# Nanobody design against an Aureimonas XRE-family regulator

The target was a transcriptional regulator from Aureimonas with an XRE-family helix-turn-helix domain, and the sequence may cover only part of the protein.

Target sequence: MTQPDPTDVHVGRIIRARRMAKGLTLGQLAHGIGVSHQQVHEYEKGANRVSASTLYRMAGVLGITPDAFFHDLSTPMPPPAPPVESRPG

Starting nanobody (VHH): QVQLVESGGGSVQAGGSLRLSCAASGQTSSIYVRGWFRQAPGKEREGVAALFPGTKSTYYADSVKGRFTVSLDNAKNTVYLQMNSLKPEDTALYYCAAIAYVEGDDDYDDLKIYWGQGTQVTVSA

A model of the two together, with the target as the first chain:
């Protein structure tokens, strides 16, 4: 089963949210990190994993430190013990 | 779907203050960013301030740092923009925005930006 890793999906969503909040286009971010427009699109969807070096360059363009990509934008899921009950969501 | 309703715009003299409000309704648990943008006549819309509810981090444009403050009242699902020491250059149509996750679509755009209708802020010299 080839599903996107939830961490990659999360990182991609953070990249996109930060880019959009600053008013940057895909092309502007792509140019700033030296990749194609399509590669940024794939990173933002979690469809392509982002190397550590690319995350470092992205952090620079977005004006954040790299740890921000792993911070929770909301409080989604505690890692250890999912609820077993009724309507998980 | 997220609906946004702005209020609080108006006219003030330079040095004055205004507080803008933006109430959100609908699927607000999926909101990643609550932000403010502005557009002056003949200029491009620019980001002014944003709040990231999950991390509580904020962003401010350089032109407003130290004068504007964004805050969130979770109980009312309302974000505020406190604008102090207003200058004529702050005159613009101000829009609140929310960037939210939209589940179930397989295409590129699983984050959607929602806009309010805008509220005018006019600062007289």
């Amino acid at each position: 089963m080839t599903q996107p890793d939830p961490t990659d999906v999360h990182v991609g969503r953070i990249i996109r949210a930060r880019r959009m909040a600053k008013g940057l286009t895909l092309g502007q971010l792509a140019h700033g990190i030296g990749v194609s427009h399509q590669q940024v699109h794939e990173y933002e969807k979690g469809a392509n994993r982002v190397s550590a070096s690319t995350l470092y360059r992205m952090a620079g363009v977005l004006g954040i430190t790299p740890d921000a990509f792993f911070h929770d934008l909301s409080t989604p899921m505690p890692p250890p013990a999912p609820p077993v009950e009724s309507r998980p969501g | 779907q997220v609906q946004l309703v702005e209020s609080g715009g108006g006219s003030v003299q330079a040095g004055g203050s205004l507080r803008l409000s933006c109430a959100a309704s609908g699927q607000t648990s999926s909101i990643y960013v609550r932000g403010w943008f502005r557009q002056a006549p003949g200029k491009e819309r620019e980001g002014v301030a944003a709040l990231f509810p999950g991390t509580k981090s904020t962003y401010y444009a350089d032109s407003v740092k130290g004068r504007f403050t964004v805050s969130l009242d979770n109980a009312k699902n309302t974000v505020y923009l406190q604008m102090n020491s207003l200058k004529p250059e702050d005159t613009a149509l101000y829009y609140c925005a929310a960037i939210a996750y939209v589940e179930g679509d397989d295409d590129y755009d699983d984050l959607k930006i929602y806009w309010g209708q805008g509220t005018q802020v006019t600062v007289s010299a």

The target site comprised helical residues between R13 and K22, along with Q28, E44, K45 and H71, and loop residues G23, D72 and the proline-rich stretch T75 to V84. Numbering runs sequentially along each chain, without an antibody scheme.

All structures and effects on binding were computed by a predictive model, and none was measured. Each step made swaps in the parent sequence, meaning the best nanobody up to that point.

## 1. Y101->L, E103->P, I113->M

Y101->L, E103->P and I113->M versus the parent sequence: predicted binding favored the variant. The starting nanobody had no reliable placement on the target. Now, in CDR3, L101 lay against target R13 and M113 against target M20, while P103 made no lasting contact. Flexible, nonpolar methionines pack well together, but no swap could be credited individually. All three were carried forward.

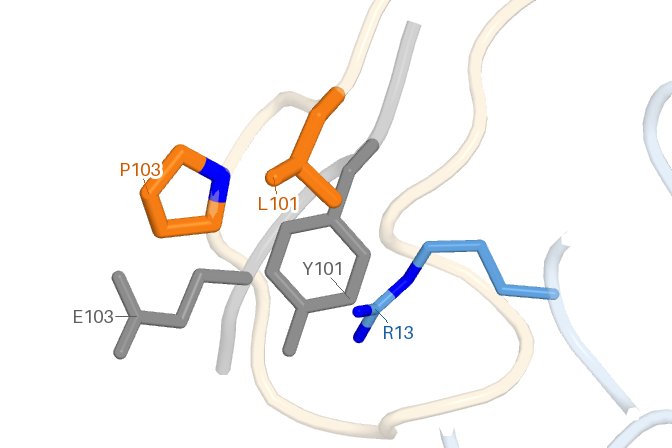
Y101->L and E103->P with target R13, showing old side chains in gray, new ones in orange and target residues in blue. Dashes in these pictures mark polar contacts in a single prediction; the text counts only contacts that most of the models share.

## 2. G54->R, Y108->F, D109->I

The G54->R, Y108->F, D109->I variant was expected to bind far more strongly than the parent sequence. In CDR2, G54 had made no lasting contact, whereas R54 hydrogen-bonded to the backbone of target D72 and P76 and lay along T75, M77 and P78. Arginine suits such a loop, offering hydrogen-bond donors to exposed carbonyls.

In CDR3, Y108 had hydrogen-bonded to target R16, R19 and E44 and touched H41 and K45; F108 kept only K45. D109 had grazed target R16, and I109 grazed R13 and P80.

The pose shifted: binder Q27 and S30 reached target P80 to P82, while binder L101 left target R13 and binder D110 lost its salt bridge to it. All three swaps were kept.

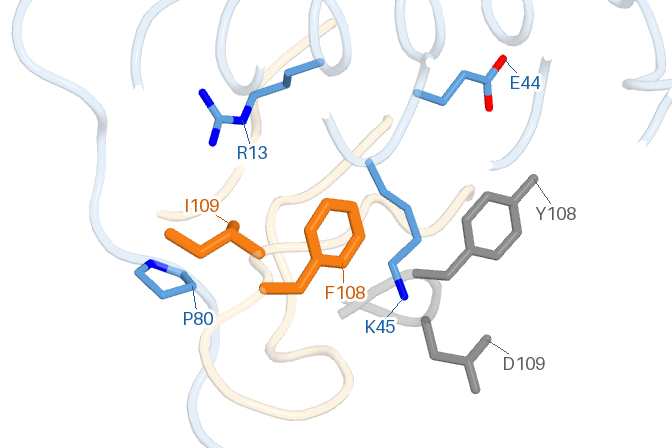
Y108->F and D109->I with target R13, E44, K45 and P80, the old binder overlaid on the new pose.

## 3. Y32->F, A50->N, F52->V

Owing to Y32->F, A50->N and F52->V, the complex was predicted to weaken greatly. In CDR1, Y32 had contacted target R13, A17 and M77, while F32 contacted I14 and A17. In CDR2, N50 pressed on target A21, which A50 had only brushed. F52 had covered target A17 and R18, but V52 hardly reached R18. Losing that ring plausibly outweighed new contacts elsewhere, including binder F37 with target K22. The swaps were dropped.

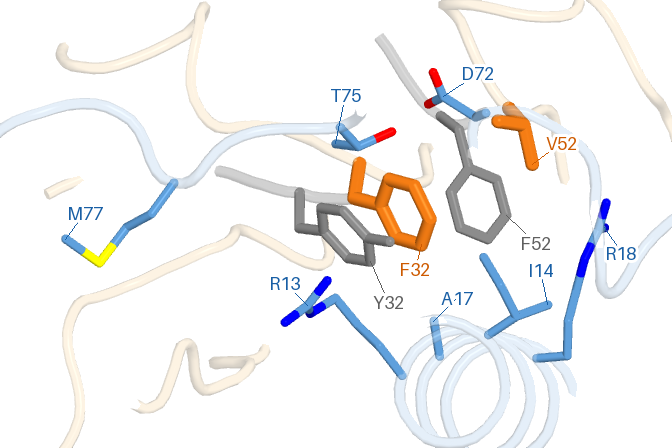
Y32->F and F52->V with target R13, I14, A17, R18 and M77.

## 4. Y32->R, F108->P

Given Y32->R and F108->P, the model expected sharply diminished binding. It could no longer place the nanobody reliably, so the parent stayed. R32 may have been repelled by target R13, against which the tyrosine had rested. P108 removed the ring lying on target K45 and could also have bent CDR3.

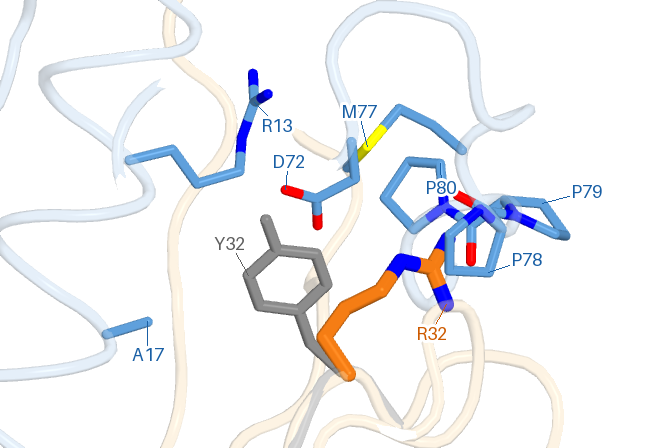
Y32->R overlaid on the parent's pose, with target R13, A17 and M77.

## 5. Y32->F, Y59->S

Y32->F and Y59->S left the nanobody a stronger predicted binder. F32 retained the tyrosine's contacts with target R13, A17 and M77 and added I14, suggesting that this largely nonpolar patch needed no hydroxyl. In CDR2, Y59 had leaned on target K22, while S59 only skimmed R18. Both swaps were kept, their separate contributions unknown. The result also suggested that F32 was not the main problem in step 3.

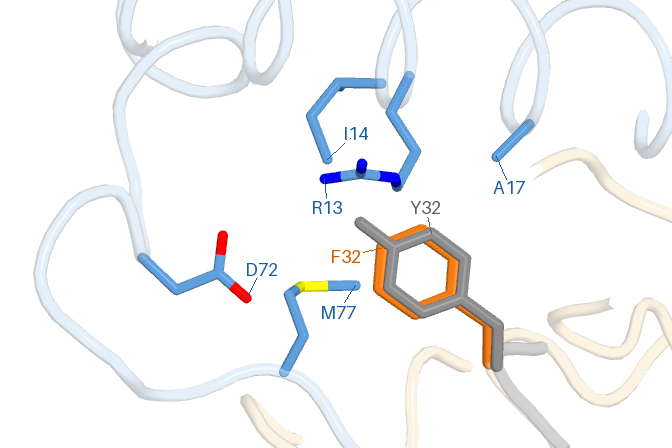
Y32->F with target R13, I14, A17 and M77.

## 6. F52->L, I99->P, D110->G

Put simply, F52->L, I99->P and D110->G were predicted to make the nanobody stick much less tightly. No dependable pose emerged, and the parent stayed. F52 had covered target A17 and R18, I99 in CDR3 had rested on target M20 and A21, and D110 had by now formed a salt bridge with target R16. Losing a ring and a charge while altering the loop's flexibility probably disturbed too much of the grip on this helix.

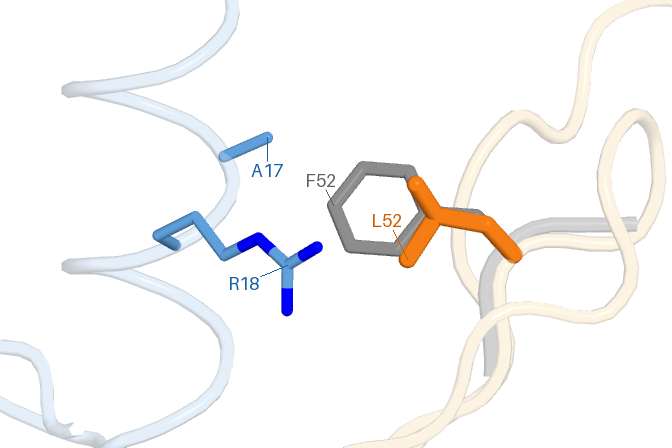
F52->L overlaid on the parent's pose, with target A17 and R18.

## 7. P103->V, D110->E

P103->V and D110->E versus the parent sequence: the predicted advantage went heavily to the parent, which was retained. The variant lacked a reliable pose. P103 had lain against target P83, and valine may have loosened the loop there. Glutamate kept the charge that paired with target R16, but its extra length may have spoiled the geometry.

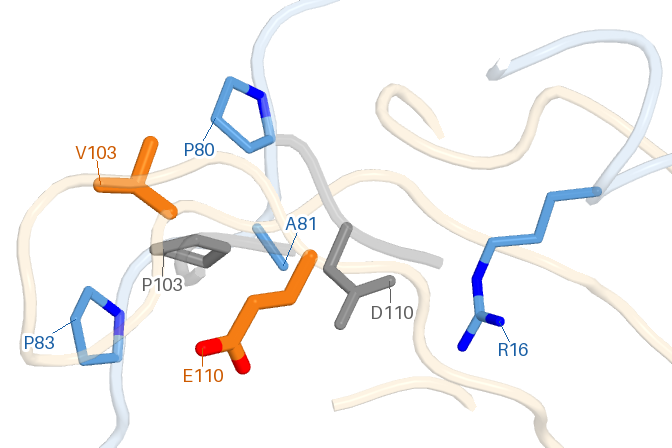
P103->V and D110->E overlaid on the parent's pose, with target R16, P80, A81 and P83.

## 8. F52->P, L101->R, D110->E

The F52->P, L101->R, D110->E variant was expected to bind far more weakly than the parent sequence. It had no settled placement and was discarded. L101 had nestled against target M77, P78 and P80, with a backbone hydrogen bond to A81. Arginine seemed a poor match for that nonpolar surface, although the ring on target A17 and R18 was also gone and the partner of target R16 lengthened.

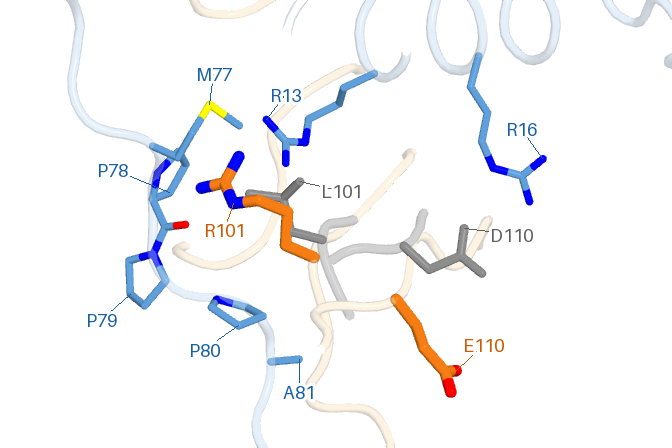
L101->R and D110->E overlaid on the parent's pose, with target R16 and M77 to A81.

## 9. S30->Q, P103->V, L111->Y

Owing to S30->Q, P103->V and L111->Y, the modelled complex weakened severely. Its pose became uncertain, and the parent stayed. S30 in CDR1 had fitted against target P80 and A81, and P103 against target P83. L111 in CDR3 had sat among target R13, R16, A17 and M20, all on one helix face. The bulkier glutamine and tyrosine may have crowded these spots.

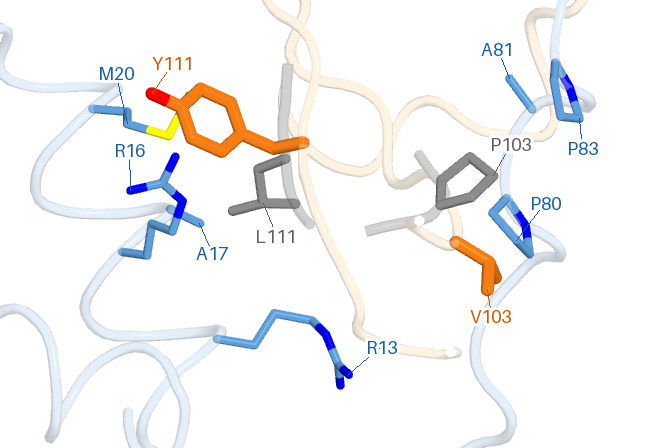
L111->Y and P103->V overlaid on the parent's pose, with target R13, R16, A17, M20 and P83.

## 10. R34->M, T55->E, L101->P

Given R34->M, T55->E and L101->P, the model expected greatly reduced binding. Neither residue at CDR1 position 34 made steady contact. In CDR2, T55 had touched target H71 and D72; E55 kept H71 and formed a salt bridge with R18. However, P101 lost all of leucine's contacts, and proline has no backbone NH to donate. The pose moved, and binder Q27 and S30 left target P80 to P82. The new salt bridge apparently could not compensate, and the swaps were dropped.

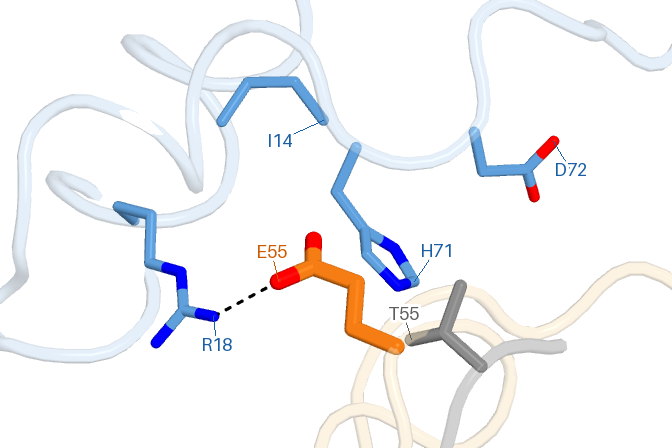
T55->E with target I14, R18, H71 and D72.

## 11. S29->R, S59->N, D110->Y

S29->R, S59->N and D110->Y left the nanobody a much weaker predicted binder. No reliable pose remained, so the parent stayed. S29 in CDR1 had only brushed target P78 and P79, and S59 target R18. The clearest chemical loss was the charge of D110, since tyrosine cannot form a salt bridge with target R16.

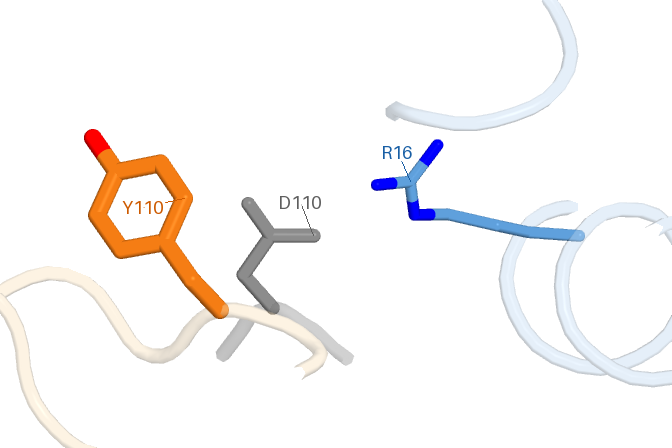
D110->Y overlaid on the parent's pose, with target R16.

## 12. T55->N, F108->Y

Put simply, T55->N and F108->Y were predicted to make the nanobody stick about as tightly as before. N55 gave up threonine's contact with target H71 and gained a hydrogen bond to D72, while binder R54 lost the salt bridge it had by then formed with D72. Y108 only grazed target K45, where F108 had packed, and binder Q27 gained target A81. Gains and losses seemed to cancel, and the parent was retained.

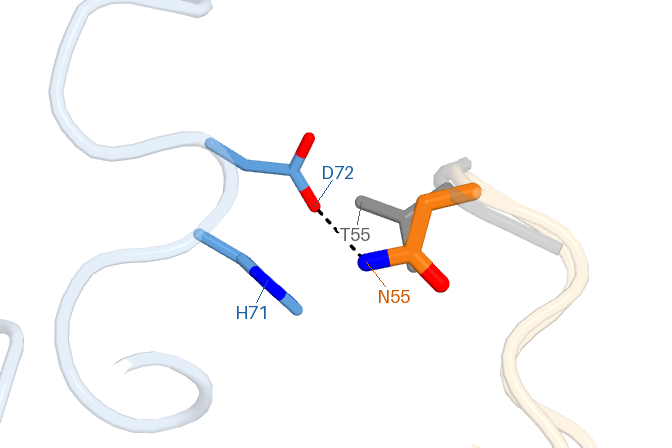
T55->N with target H71 and D72.

## 13. F52->W, S59->N, P103->T

F52->W, S59->N and P103->T versus the parent sequence: predicted binding strongly favored the parent, which stayed. W52 still covered target A17 and R18. N59 exchanged a slight touch on target R18 for a hydrogen bond to the G63 backbone, and T103 traded target P83 for a backbone hydrogen bond with A81. Elsewhere, binder I109 gained target P80, but binder Q27, F32 and R54 lost contacts with target P82, R13 and the T75 backbone, respectively. These changes did not readily explain so large a drop.

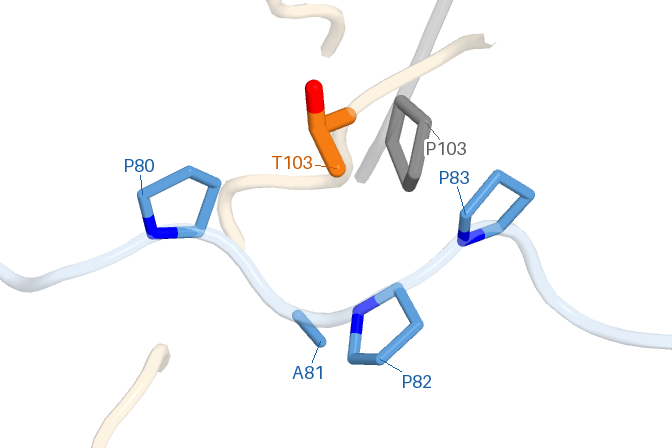
P103->T with target P80 to P83.

## 14. S59->P, P103->L, L111->I

The S59->P, P103->L, L111->I variant was expected to bind much more weakly than the parent sequence. It could not be placed reliably and was discarded. Isoleucine branches closer to the backbone than leucine and may have fitted poorly among target R13, R16, A17 and M20. Alternatively, adding a proline at 59, near target R18, or removing the one facing target P83 could have reshaped the binder.

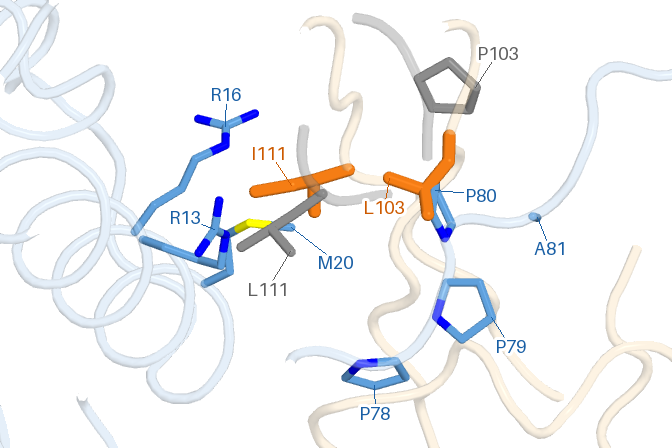
L111->I and P103->L overlaid on the parent's pose, with target R13, R16, M20 and P78 to A81.

## 15. R54->G, L101->Y

Owing to R54->G and L101->Y, both returns to starting residues, the complex was predicted to weaken substantially. G54 lost arginine's salt bridge with target D72 and its hydrogen bonds and packing along T75 to P78. Y101 kept target M77, P78 and the A81 backbone bond, exchanging P80 for R13. Binder S30, F32 and T55 also lost contacts. The missing arginine was the likelier cause, though it was not tested alone. The parent stayed.

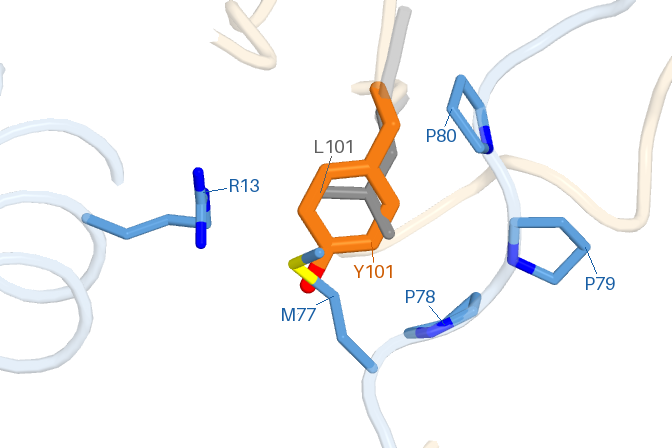
L101->Y with target R13 and M77 to P80.

## 16. S29->T, V102->P

Given S29->T and V102->P, the model expected markedly poorer binding. S29 had skimmed target P78 and P79, and V102 in CDR3 target P80 and A81; neither replacement held a contact. The pose shifted, with binder F108 reaching target P4 and V9 while binder Q27 and S30 left target P80 to P82. A proline beside L101 may have distorted the backbone that followed this stretch. The swaps were dropped.

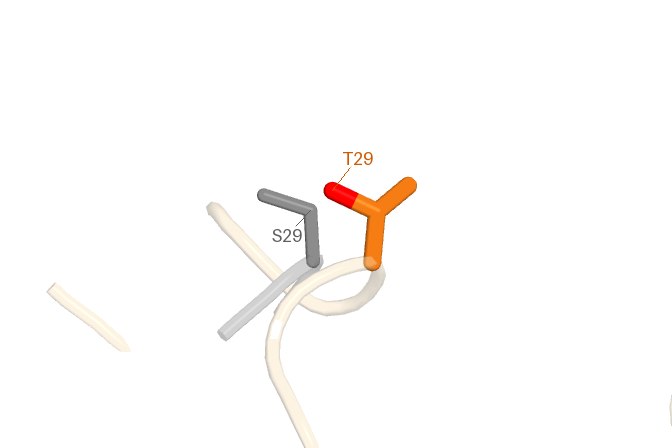
S29->T, with no target residue close enough to be drawn.

## 17. F52->Q, L111->E, M113->E

F52->Q, L111->E and M113->E left the nanobody a far weaker predicted binder. It lacked a dependable pose, and the parent stayed. The original residues had together covered target R13, R16, A17, R18 and M20. Despite those arginines, polar and acidic replacements did not help, probably because binding relied on covering alanine, methionine and the arginines' hydrocarbon stems.

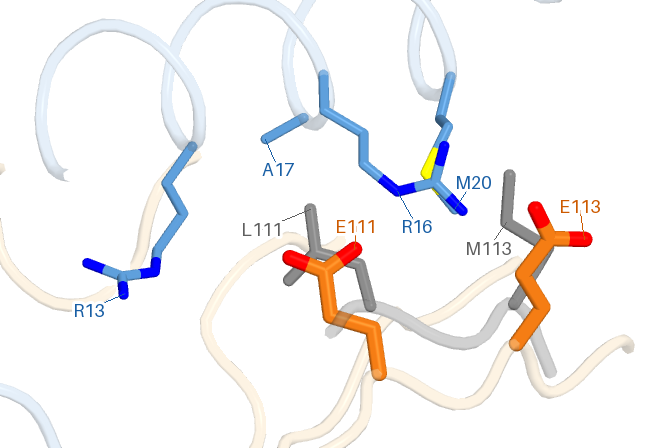
L111->E and M113->E overlaid on the parent's pose, with target R13, R16, A17 and M20.

## 18. Q27->M, L101->V, L111->D

Put simply, Q27->M, L101->V and L111->D were predicted to make the nanobody stick far less tightly. The pose was again unreliable, and the swaps were dropped. Q27 in CDR1 had rested on target P82. The shorter V101 may not have spanned target M77, P78 and P80, while D111 put a charge where leucine had covered target A17 and M20.

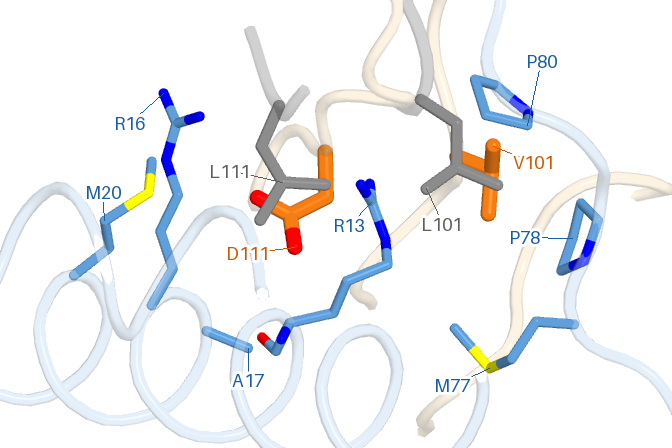
L111->D and L101->V with target R13, R16, A17, M20, M77, P78 and P80.

## The final design

The best design came from step 5 and carried Y32->F, G54->R, Y59->S, Y101->L, E103->P, Y108->F, D109->I and I113->M. It had a confidently modelled interface and far better predicted binding than the start.

Final sequence: QVQLVESGGGSVQAGGSLRLSCAASGQTSSIFVRGWFRQAPGKEREGVAALFPRTKSTSYADSVKGRFTVSLDNAKNTVYLQMNSLKPEDTALYYCAAIALVPGDDDFIDLKMYWGQGTQVTVSA

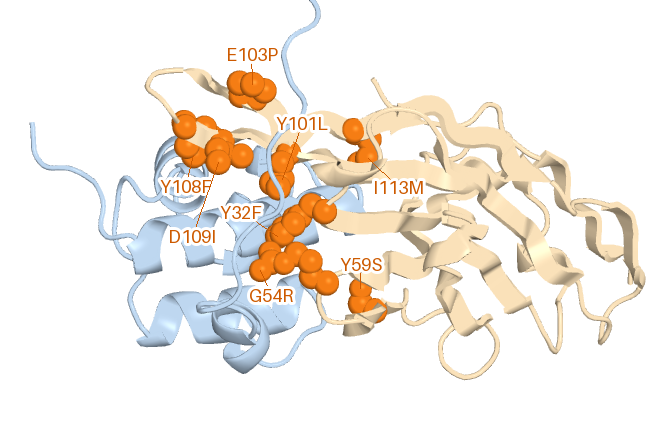
The final complex, with the target pale blue, the binder pale orange and side chains differing from the start as orange spheres.

## What this target wants from a binder

Every step combined swaps, so preferences at single positions remain inferences.

On the target helix from R13 to A21, the predictions favored nonpolar cover: phenylalanines at binder positions 32 and 52, with I99, L111 and M113. Binder D110 added a salt bridge to target R16. At the edges, binder S57 hydrogen-bonded to target R18, framework F37 and G47 met target A21 to G23, and binder F108 lay on target K45.

Along the target's proline-rich stretch, the predictions favored R54 for D72 and the neighboring backbone, L101 for M77 to A81, and P103 for P83, supported by binder Q27 and S30. Asparagine at binder position 55 and tyrosine at 108 were tolerated together.

The predictions disfavored every variant that replaced binder F52, R54, L101, P103, D110 or L111, even conservatively. They also argued against new prolines at binder positions 99, 101, 102 and 108, acidic residues in place of the nonpolar cover, and giving up established packing for an extra polar bond.